# Replacements in a minibinder against a MarR family regulator

The target was a bacterial transcriptional regulator of the MarR family.

Target sequence: MSQKPSVKRINDKLIRVYTDILRMEEEELRKSQFRDLGIKEMHTIDAIGIHATPSSSDVAKRLHVTQGTLSVAINNLARKGYVERLHLESDKRVVNLRLSRKGRLMYRAHLAFHQKMVASFVKGFTEPQIELIERALDNLNEFIDEYRH

Starting binder: MSKKEEELEKLASFVIEVFEESGDFSFDGIVPLAKVIDDNPDASIEEILEKIYEAVGDPKGKKKVKEFKKEAKKQ

Co-folded model of the target and the binder:
Amino acid sequence: MSQKPSVKRINDKLIRVYTDILRMEEEELRKSQFRDLGIKEMHTIDAIGIHATPSSSDVAKRLHVTQGTLSVAINNLARKGYVERLHLESDKRVVNLRLSRKGRLMYRAHLAFHQKMVASFVKGFTEPQIELIERALDNLNEFIDEYRH
Amino acid sequence: MSKKEEELEKLASFVIEVFEESGDFSFDGIVPLAKVIDDNPDASIEEILEKIYEAVGDPKGKKKVKEFKKEAKKQ
């Protein structure tokens, strides 16, 4: 094995963490009043945002999907009562998106779930130690960004 | 965002702190508190805090709401 033991331990933990978080999210959705949603739809709600009215093209860029793929997701979310379409008076071809009341409740529940998890994750660390963790996450985000191109 | 919306989002952050004191990670566990925020855009901060207190089922969460109300009154 050419990897250092510390790198192997980090790798094993990373794989478990992202797998287990997704499983936890799916389980919480299934048990909740939001059980008509899938994970992708929950992340679409996140990408729209609670106090924003982004264009559909902006949301598609944020999610790294085609506008056609997003349109299908938005149709389903609108039918389920989570998202509203807004057409600009000045140009009806521009479609902006807004969360409904139910969409905002889902957004806040998902945010609370993640903030509680992060608080537990950083508990007991000093600010400089949290900054080191942040830098490590930035390295991973740079890898992901390069991979997408 | 208006000044009132900023105050409500600060309360939304406080709601998460109240929820943090519980061992509950459920999406349904946060919803009653989230509804107080979203359903009362015109209510005073004190009215919203009373509604949060009523909606919190956990004794530790209720204590944290009382502490927040005391801190707000000192200003």

All structures and binding outcomes here were predicted from modeled interfaces, not measured.

## Design 1: p.Glu20Ile

The binder was changed by p.Glu20Ile, at a first-helix glutamate that lay against target Lys116. No net effect on binding was predicted, and the starting binder remained the parent, the best design so far. Isoleucine kept the Lys116 contact and reached target Ala119, while binder Phe25 lost touch with target Phe113. The gain and loss may have canceled.

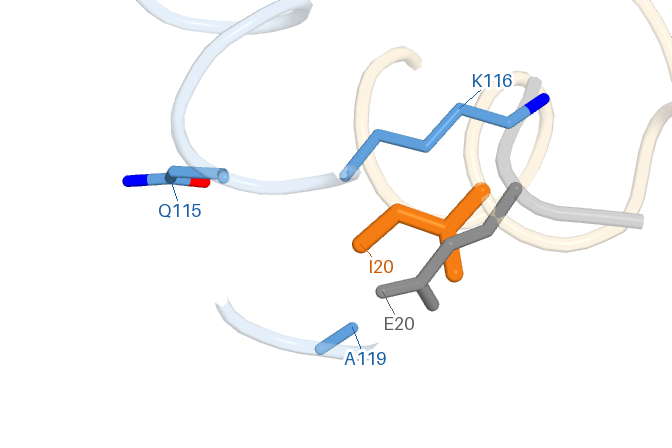
Binder p.Glu20Ile beside target Gln115, Lys116 and Ala119, with the old side chain gray, the new one orange and target residues blue. Each close-up shows one of several predicted models, with close polar atoms joined by dashes; the description keeps to bonds found in a majority of the models.

## Design 2: p.Ile16Leu

Here p.Ile16Leu was examined, where the first-helix isoleucine touched target Leu111, Ala112 and Gln115. Predicted binding was essentially unaffected, so the parent stayed. Leucine retained Ala112 and Gln115 but not Leu111, and binder Glu20 left target Lys116. The exact fit of isoleucine apparently mattered little.

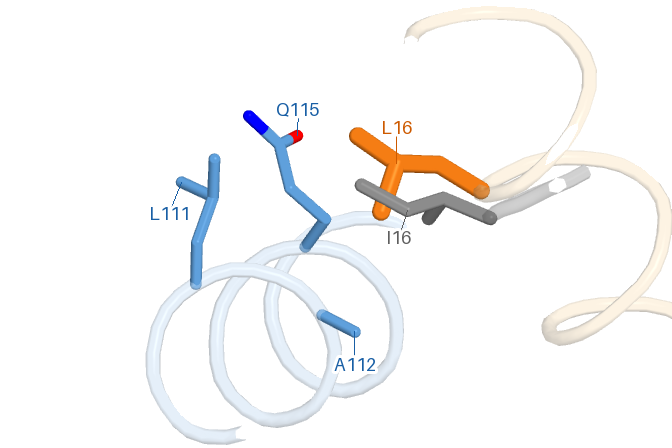
Binder p.Ile16Leu with target Leu111, Ala112 and Gln115.

## Design 3: p.Phe25Tyr

Next came p.Phe25Tyr, at a binder loop residue resting against target Phe113, Lys116 and Met117. The computed call: no real difference, and no new parent. Tyrosine held only Lys116, and binder Asp38 lost its salt bridge to target Arg104. The hydroxyl may have suited the greasy patch poorly, though the lost contacts carried no clear cost.

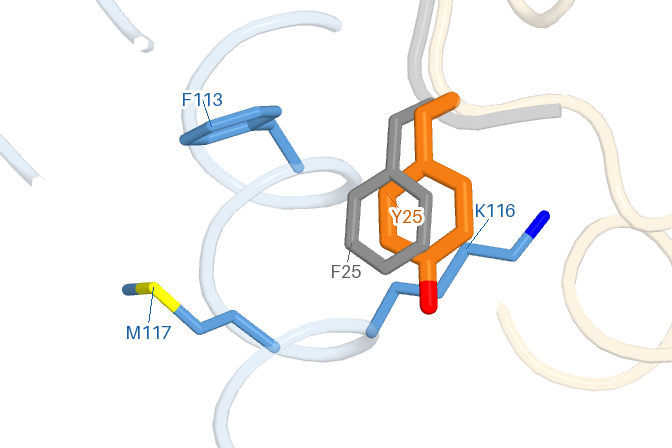
Binder p.Phe25Tyr with target Phe113, Lys116 and Met117.

## Design 4: p.Ile37Thr

The replacement p.Ile37Thr altered a second-helix residue that only grazed target Arg108. What followed was impaired predicted binding, and it was dropped. The complex could not be modeled reliably, leaving no contacts to interpret. A smaller, polar side chain might have weakened the binder's own packing.

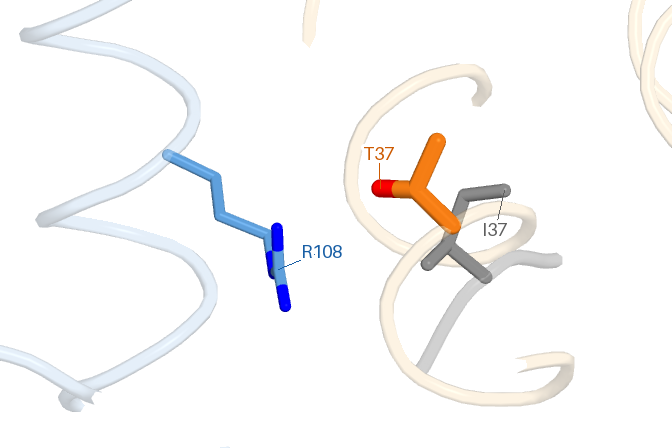
Binder p.Ile37Thr with target Arg108.

## Design 5: p.Ile16Pro

With p.Ile16Pro, the binder isoleucine next to target Leu111, Ala112 and Gln115 was examined again. Modeled binding was enhanced, and this design became the parent.

Proline itself made no lasting target contact. Binder Phe27 gained a backbone hydrogen bond to target Glu28, binder Asp28 settled against target Gln33, and binder Ala34 met target Leu105. Binder Glu9, meanwhile, lost target His51 and Arg108. Proline lacks the backbone NH that a helix needs, so it may have reshaped the first helix and let the second sit better. Leucine would not have forced such a change.

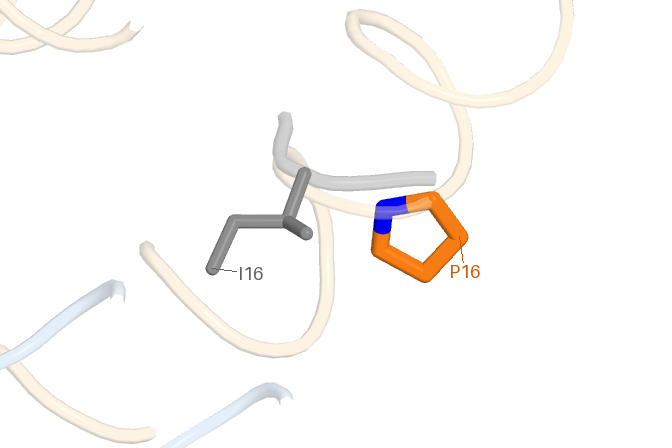
Binder p.Ile16Pro, with the old binder superimposed on the new pose and no target residue close enough to draw.

## Design 6: p.Asp28Asn

In p.Asp28Asn, the old second-helix aspartate touched target Ser32 and Gln33 and hydrogen-bonded to both the backbone and side chain of Gln33. The predicted call: worse, so Asp28 stayed. Asparagine preserved those hydrogen bonds but fitted less closely against Gln33, and binder Ala34 lost target Leu105. A charged carboxylate was possibly the better hydrogen-bond acceptor here.

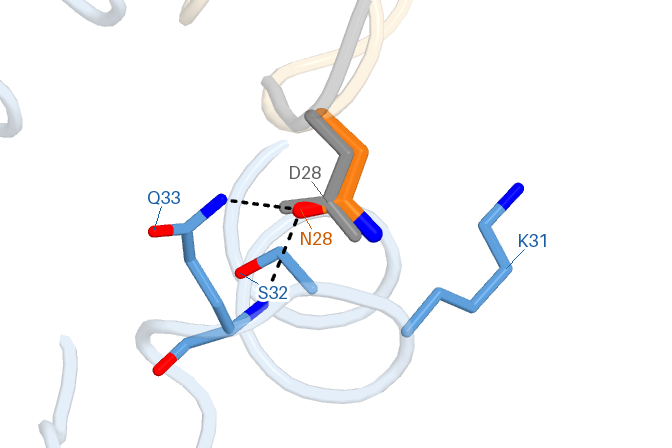
Binder p.Asp28Asn with target Lys31, Ser32 and Gln33.

## Design 7: p.Leu8Tyr

The binder's first helix was changed by p.Leu8Tyr, at a leucine with no consistent target contact. The prediction showed no net effect, and the parent was retained. Tyrosine reached target Leu111 and Gln115, with a backbone hydrogen bond involving the latter. Extra contact along this edge seemed to be worth little.

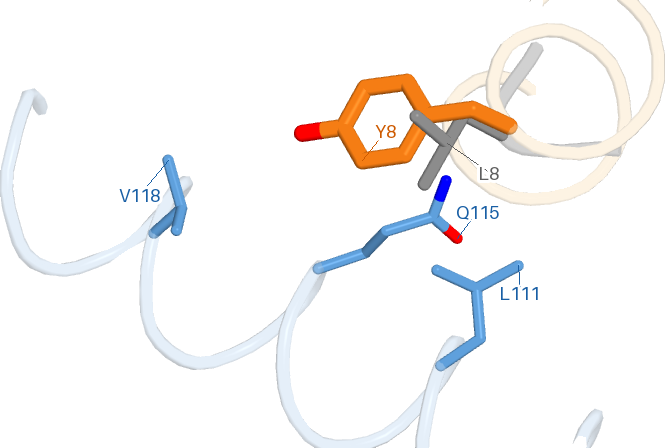
Binder p.Leu8Tyr with target Leu111, Gln115 and Val118.

## Design 8: p.Phe27Trp

Here p.Phe27Trp was examined in the second helix. The phenylalanine sat among target Glu28, Leu29, Phe34, Met42, Met106, Ala109, His110 and Phe113, with a backbone hydrogen bond to Glu28. Predicted binding was enhanced, and Trp27 joined Pro16 in the parent.

Tryptophan occupied the same largely hydrophobic pocket, without the Phe34 contact or the hydrogen bond. Binder Met1 and Glu9 regained target His51, while binder Ala34 lost target Leu105 and binder Ile37 and Asp38 lost target Arg108. The larger indole ring probably filled the pocket more completely.

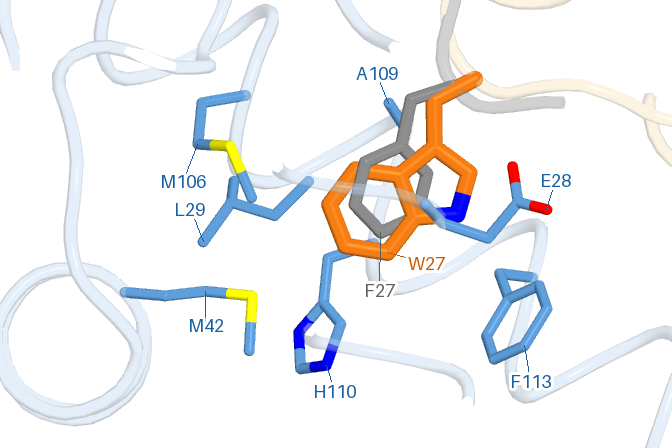
Binder p.Phe27Trp with target Glu28, Leu29, Met42, Met106, Ala109, His110 and Phe113.

## Design 9: p.Ala12Tyr

Then came p.Ala12Tyr, at a first-helix alanine that just brushed target Arg108 and Gln115. The modeled call: worse, and it was not kept. Tyrosine hydrogen-bonded to Arg108 and lay against target Leu111, Ala112 and Gln115, but binder Met1 and Glu9 lost target His51. The bulky ring may have levered the helix out of position.

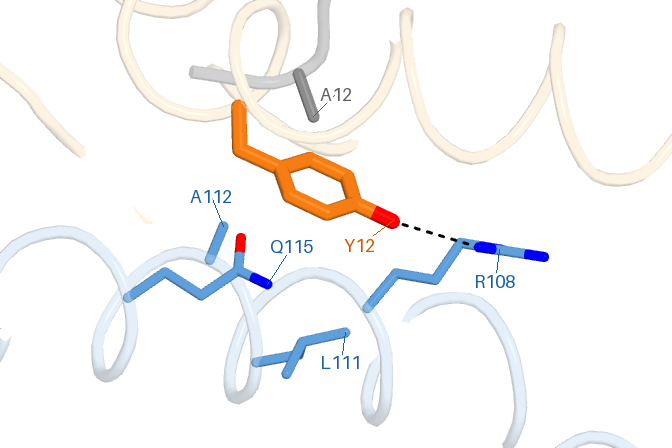
Binder p.Ala12Tyr with target Arg108, Leu111, Ala112 and Gln115, the old binder superimposed on the new pose.

## Design 10: p.Glu20Ile

The current parent was changed by p.Glu20Ile, its glutamate now only skimming target Lys116. A large impairment of predicted binding followed, so Glu20 stayed. Isoleucine leaned on Lys116, but binder Met1 and Glu9 lost packing with target His51, and Glu9 lost its salt bridge to target Arg108. Since this replacement had been neutral at the start, its cost probably depended on the intervening changes.

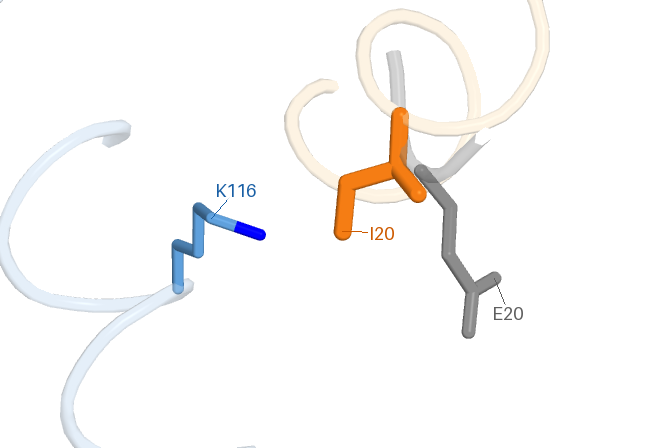
Binder p.Glu20Ile with target Lys116.

## Design 11: p.Ile30Val

Here p.Ile30Val was examined, at a second-helix residue facing target Ala109 and Ala112. Computed binding was enhanced, and Val30 was carried forward with Pro16 and Trp27. Valine touched the same alanines, so the contacts did not explain the gain. A side chain shorter by one carbon may have fitted this flat surface more comfortably.

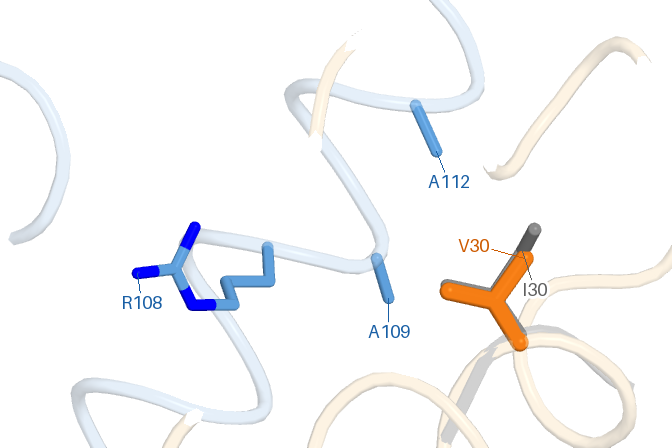
Binder p.Ile30Val with target Arg108, Ala109 and Ala112.

## Design 12: p.Phe19Tyr

The replacement p.Phe19Tyr involved a first-helix residue that by now had no regular contact with the target. The predicted call: far worse, leaving the parent unchanged. Tyrosine did not engage the target either, and binder Met1 and Glu9 lost target His51. The effect was presumably indirect, perhaps from a hydroxyl disturbing packing within the binder.

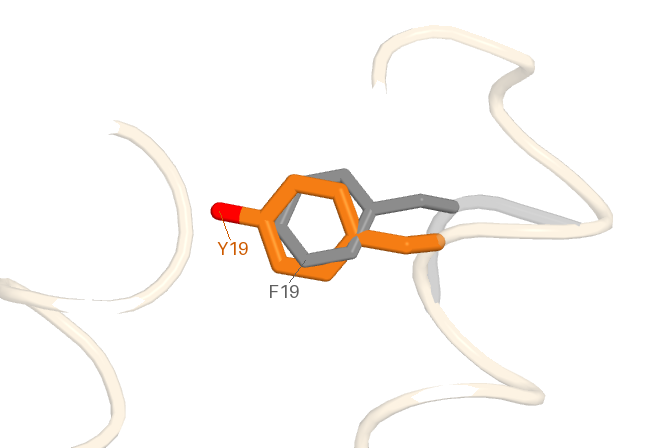
Binder p.Phe19Tyr, with no target residue near enough to show.

## Design 13: p.Asp28Asn

The binder was again changed by p.Asp28Asn, with the aspartate still against target Ser32 and hydrogen-bonded to target Gln33. Predicted binding was greatly impaired, and the replacement was discarded. This time asparagine lost the hydrogen bonds and merely brushed target Lys31 and Ser32, while contacts with target His51 also fell away. Both attempts suggested a preference for the carboxylate over the similarly shaped amide.

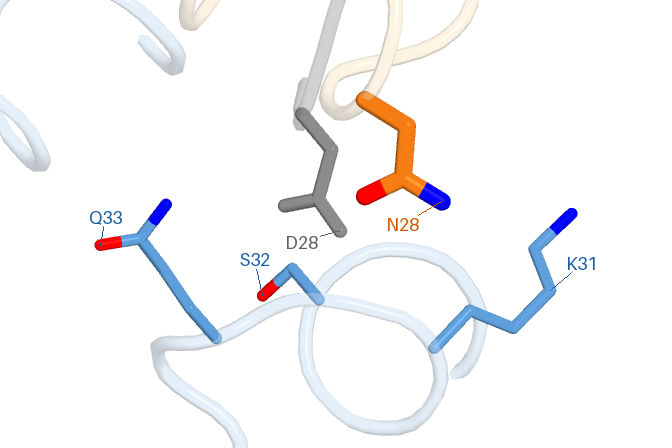
Binder p.Asp28Asn beside target Lys31, Ser32 and Gln33.

## Design 14: p.Gly29Val

Here p.Gly29Val was examined, at a second-helix glycine with no persistent target contact. Modeled binding was sharply diminished, so Gly29 remained. No trustworthy bound arrangement emerged. Valine's branched side chain might have crowded the binder or strained its backbone close to Trp27 and Asp28.

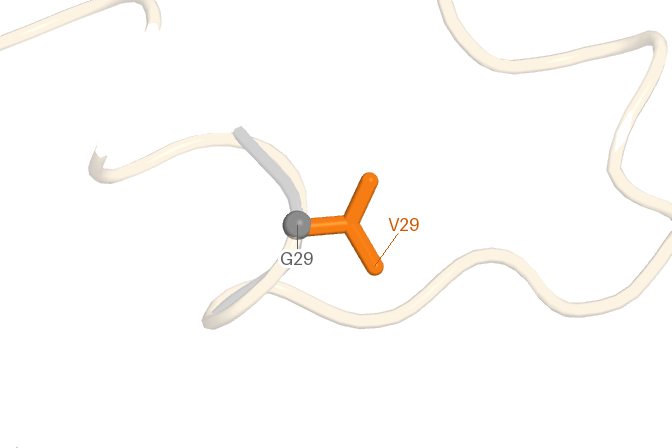
Binder p.Gly29Val, with no target residue within drawing range.

## Design 15: p.Glu20Ile

Now p.Glu20Ile was applied to the Val30 parent, whose Glu20 had no stable target contact. The computed call: far worse, and the parent stood. Isoleucine also stayed clear of the target. Binder Pro16, which by now touched target Ala112, lost that contact, and binder Glu9 lost packing with target His51, although the second helix gained contacts. The glutamate may have helped maintain the binder's shape once proline was present.

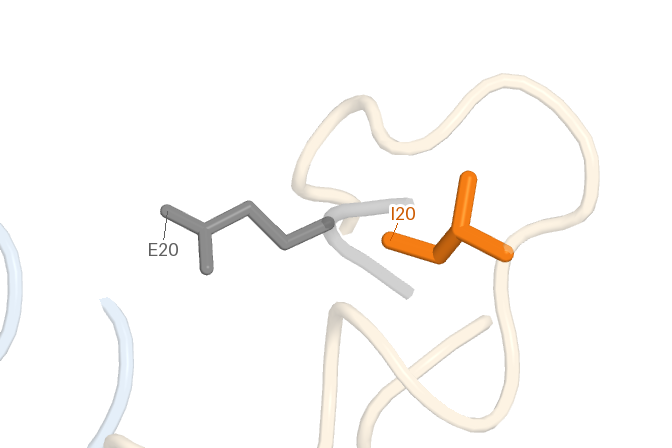
Binder p.Glu20Ile, with the old binder overlaid on the new pose and no target residue close enough to draw.

## Design 16: p.Glu21Leu

The binder was changed by p.Glu21Leu, at another first-helix glutamate without a steady target partner. The result was a large predicted impairment, and it was set aside. Leucine found no partner either. Binder Ile37 and Asp38 gained target Arg108, while binder Met1 and Glu9 lost target His51. The cause was unclear, though losing negative charge near a basic target surface could have contributed.

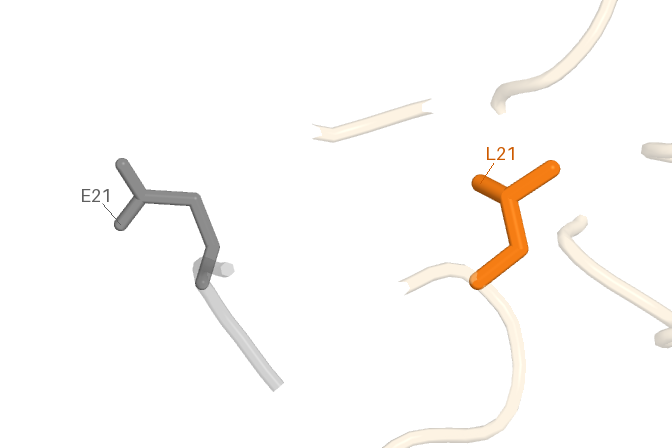
Binder p.Glu21Leu, with the old binder overlaid on the new pose and no target residue near enough to show.

## Design 17: p.Asp38Leu

Here p.Asp38Leu was examined, where the second-helix aspartate lay against target Arg104 and formed a salt bridge with it. Predicted binding was greatly diminished, so Asp38 was kept. Leucine touched target Arg104 and Leu105, and binder Ala12 met target Arg108. Nonpolar contact apparently could not substitute for charge pairing in this arginine-rich patch.

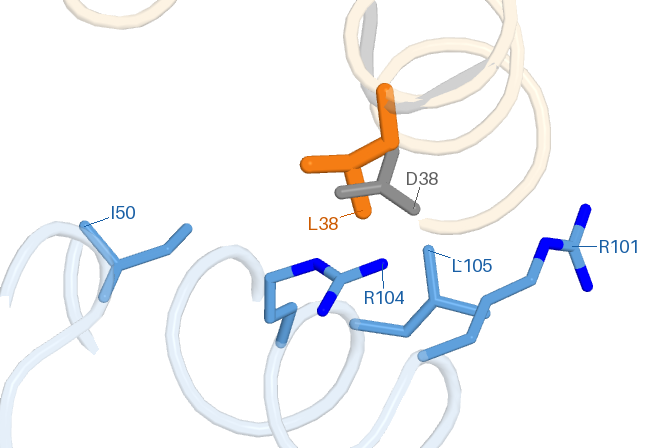
Binder p.Asp38Leu with target Ile50, Arg101, Arg104 and Leu105.

## Design 18: p.Lys35Tyr

In p.Lys35Tyr, the old second-helix lysine touched target Leu105 and sat near the like charge of target Arg101. The modeled call: far worse, and Lys35 stayed. Tyrosine contacted both residues, and binder Asp38 gained a salt bridge to Arg101, but binder Met1 and Glu9 lost target His51. The local contacts did not account for the decline, though the rigid ring may have shifted the binder.

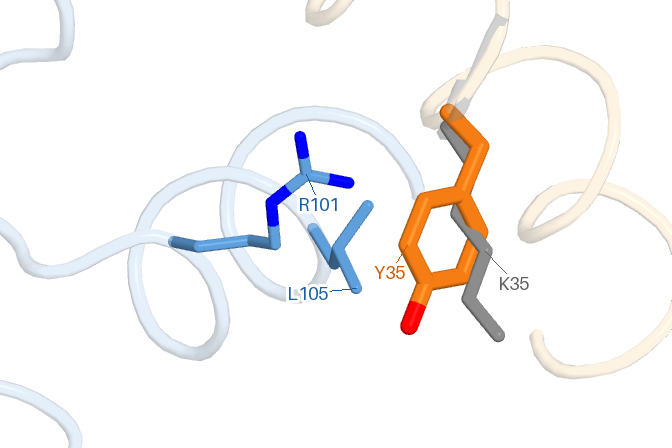
Binder p.Lys35Tyr with target Arg101 and Leu105.

## Design 19: p.Trp27Phe

The binder was changed by p.Trp27Phe, at the tryptophan enclosed by target Glu28, Leu29, Ser32, Met42, Met106, Ala109, His110 and Phe113. What followed was a severe impairment of predicted binding, so Trp27 was retained. Phenylalanine touched all those residues plus target Phe34, while binder Met1, Glu5 and Glu9 lost contacts with target His51. As in design 8, filling the pocket seemed to matter more than reaching additional neighbors.

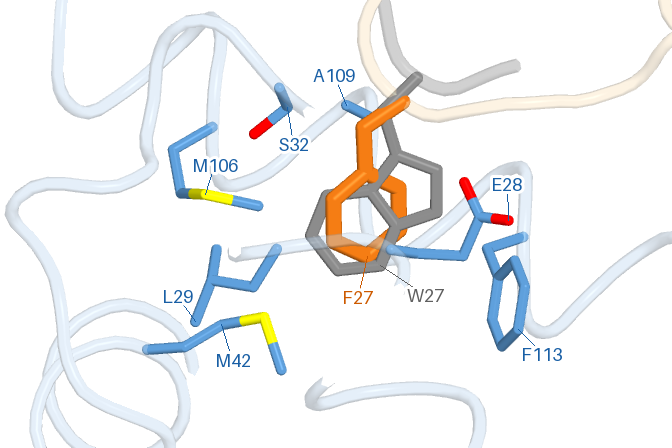
Binder p.Trp27Phe with target Glu28, Leu29, Ser32, Met42, Met106, Ala109 and Phe113.

## The resulting binder

The best design was p.Ile16Pro/p.Phe27Trp/p.Ile30Val, from design 11. It was predicted to bind far better than the starting binder, with a confidently modeled interface.

Final binder: MSKKEEELEKLASFVPEVFEESGDFSWDGVVPLAKVIDDNPDASIEEILEKIYEAVGDPKGKKKVKEFKKEAKKQ

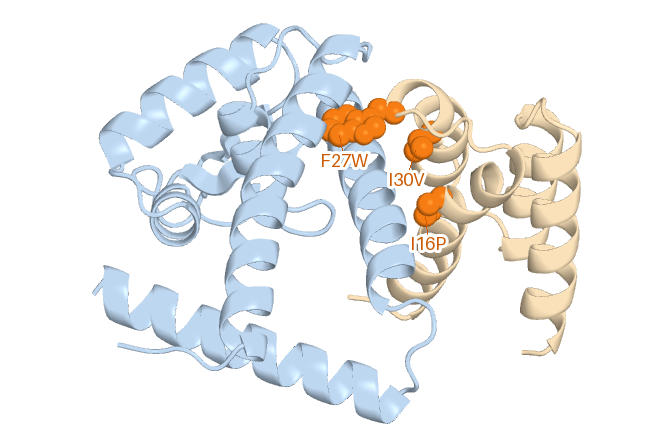
The whole final complex, with the target pale blue, the binder pale orange and the side chains that differ from the start as orange spheres.

## What the predictions favored for this target

The predictions favored a large aromatic at binder position 27, with tryptophan preferred to phenylalanine in the pocket around target Leu29, Met42, Met106 and Phe113. Nearby, they favored a compact valine at 30 against target Ala109 and Ala112, and an aspartate at 28 hydrogen-bonding to target Gln33. Binder Phe25 and Val31 supplied further nonpolar contact.

The target's arginines were met by acidic binder residues: Asp38 with Arg104, Asp39 with Arg101 and Glu9 with Arg108. Of these, only Asp38 was tested directly. Proline was favored at binder position 16, probably for its effect on shape, and ended up against target Ala112 and Lys116. The binder's N-terminal contacts with target His51 often vanished in poorer designs, but Glu9 also lost them in an improved one, so they were an imperfect guide.

In the binder, the predictions argued against bulk at Ala12 or Gly29, tyrosine at 19 or 35, threonine at 37, and removing the charge from Asp28 or Asp38. In the later parents, they also disfavored hydrophobic replacements for Glu20 and Glu21, even where those positions made no steady contact with the target.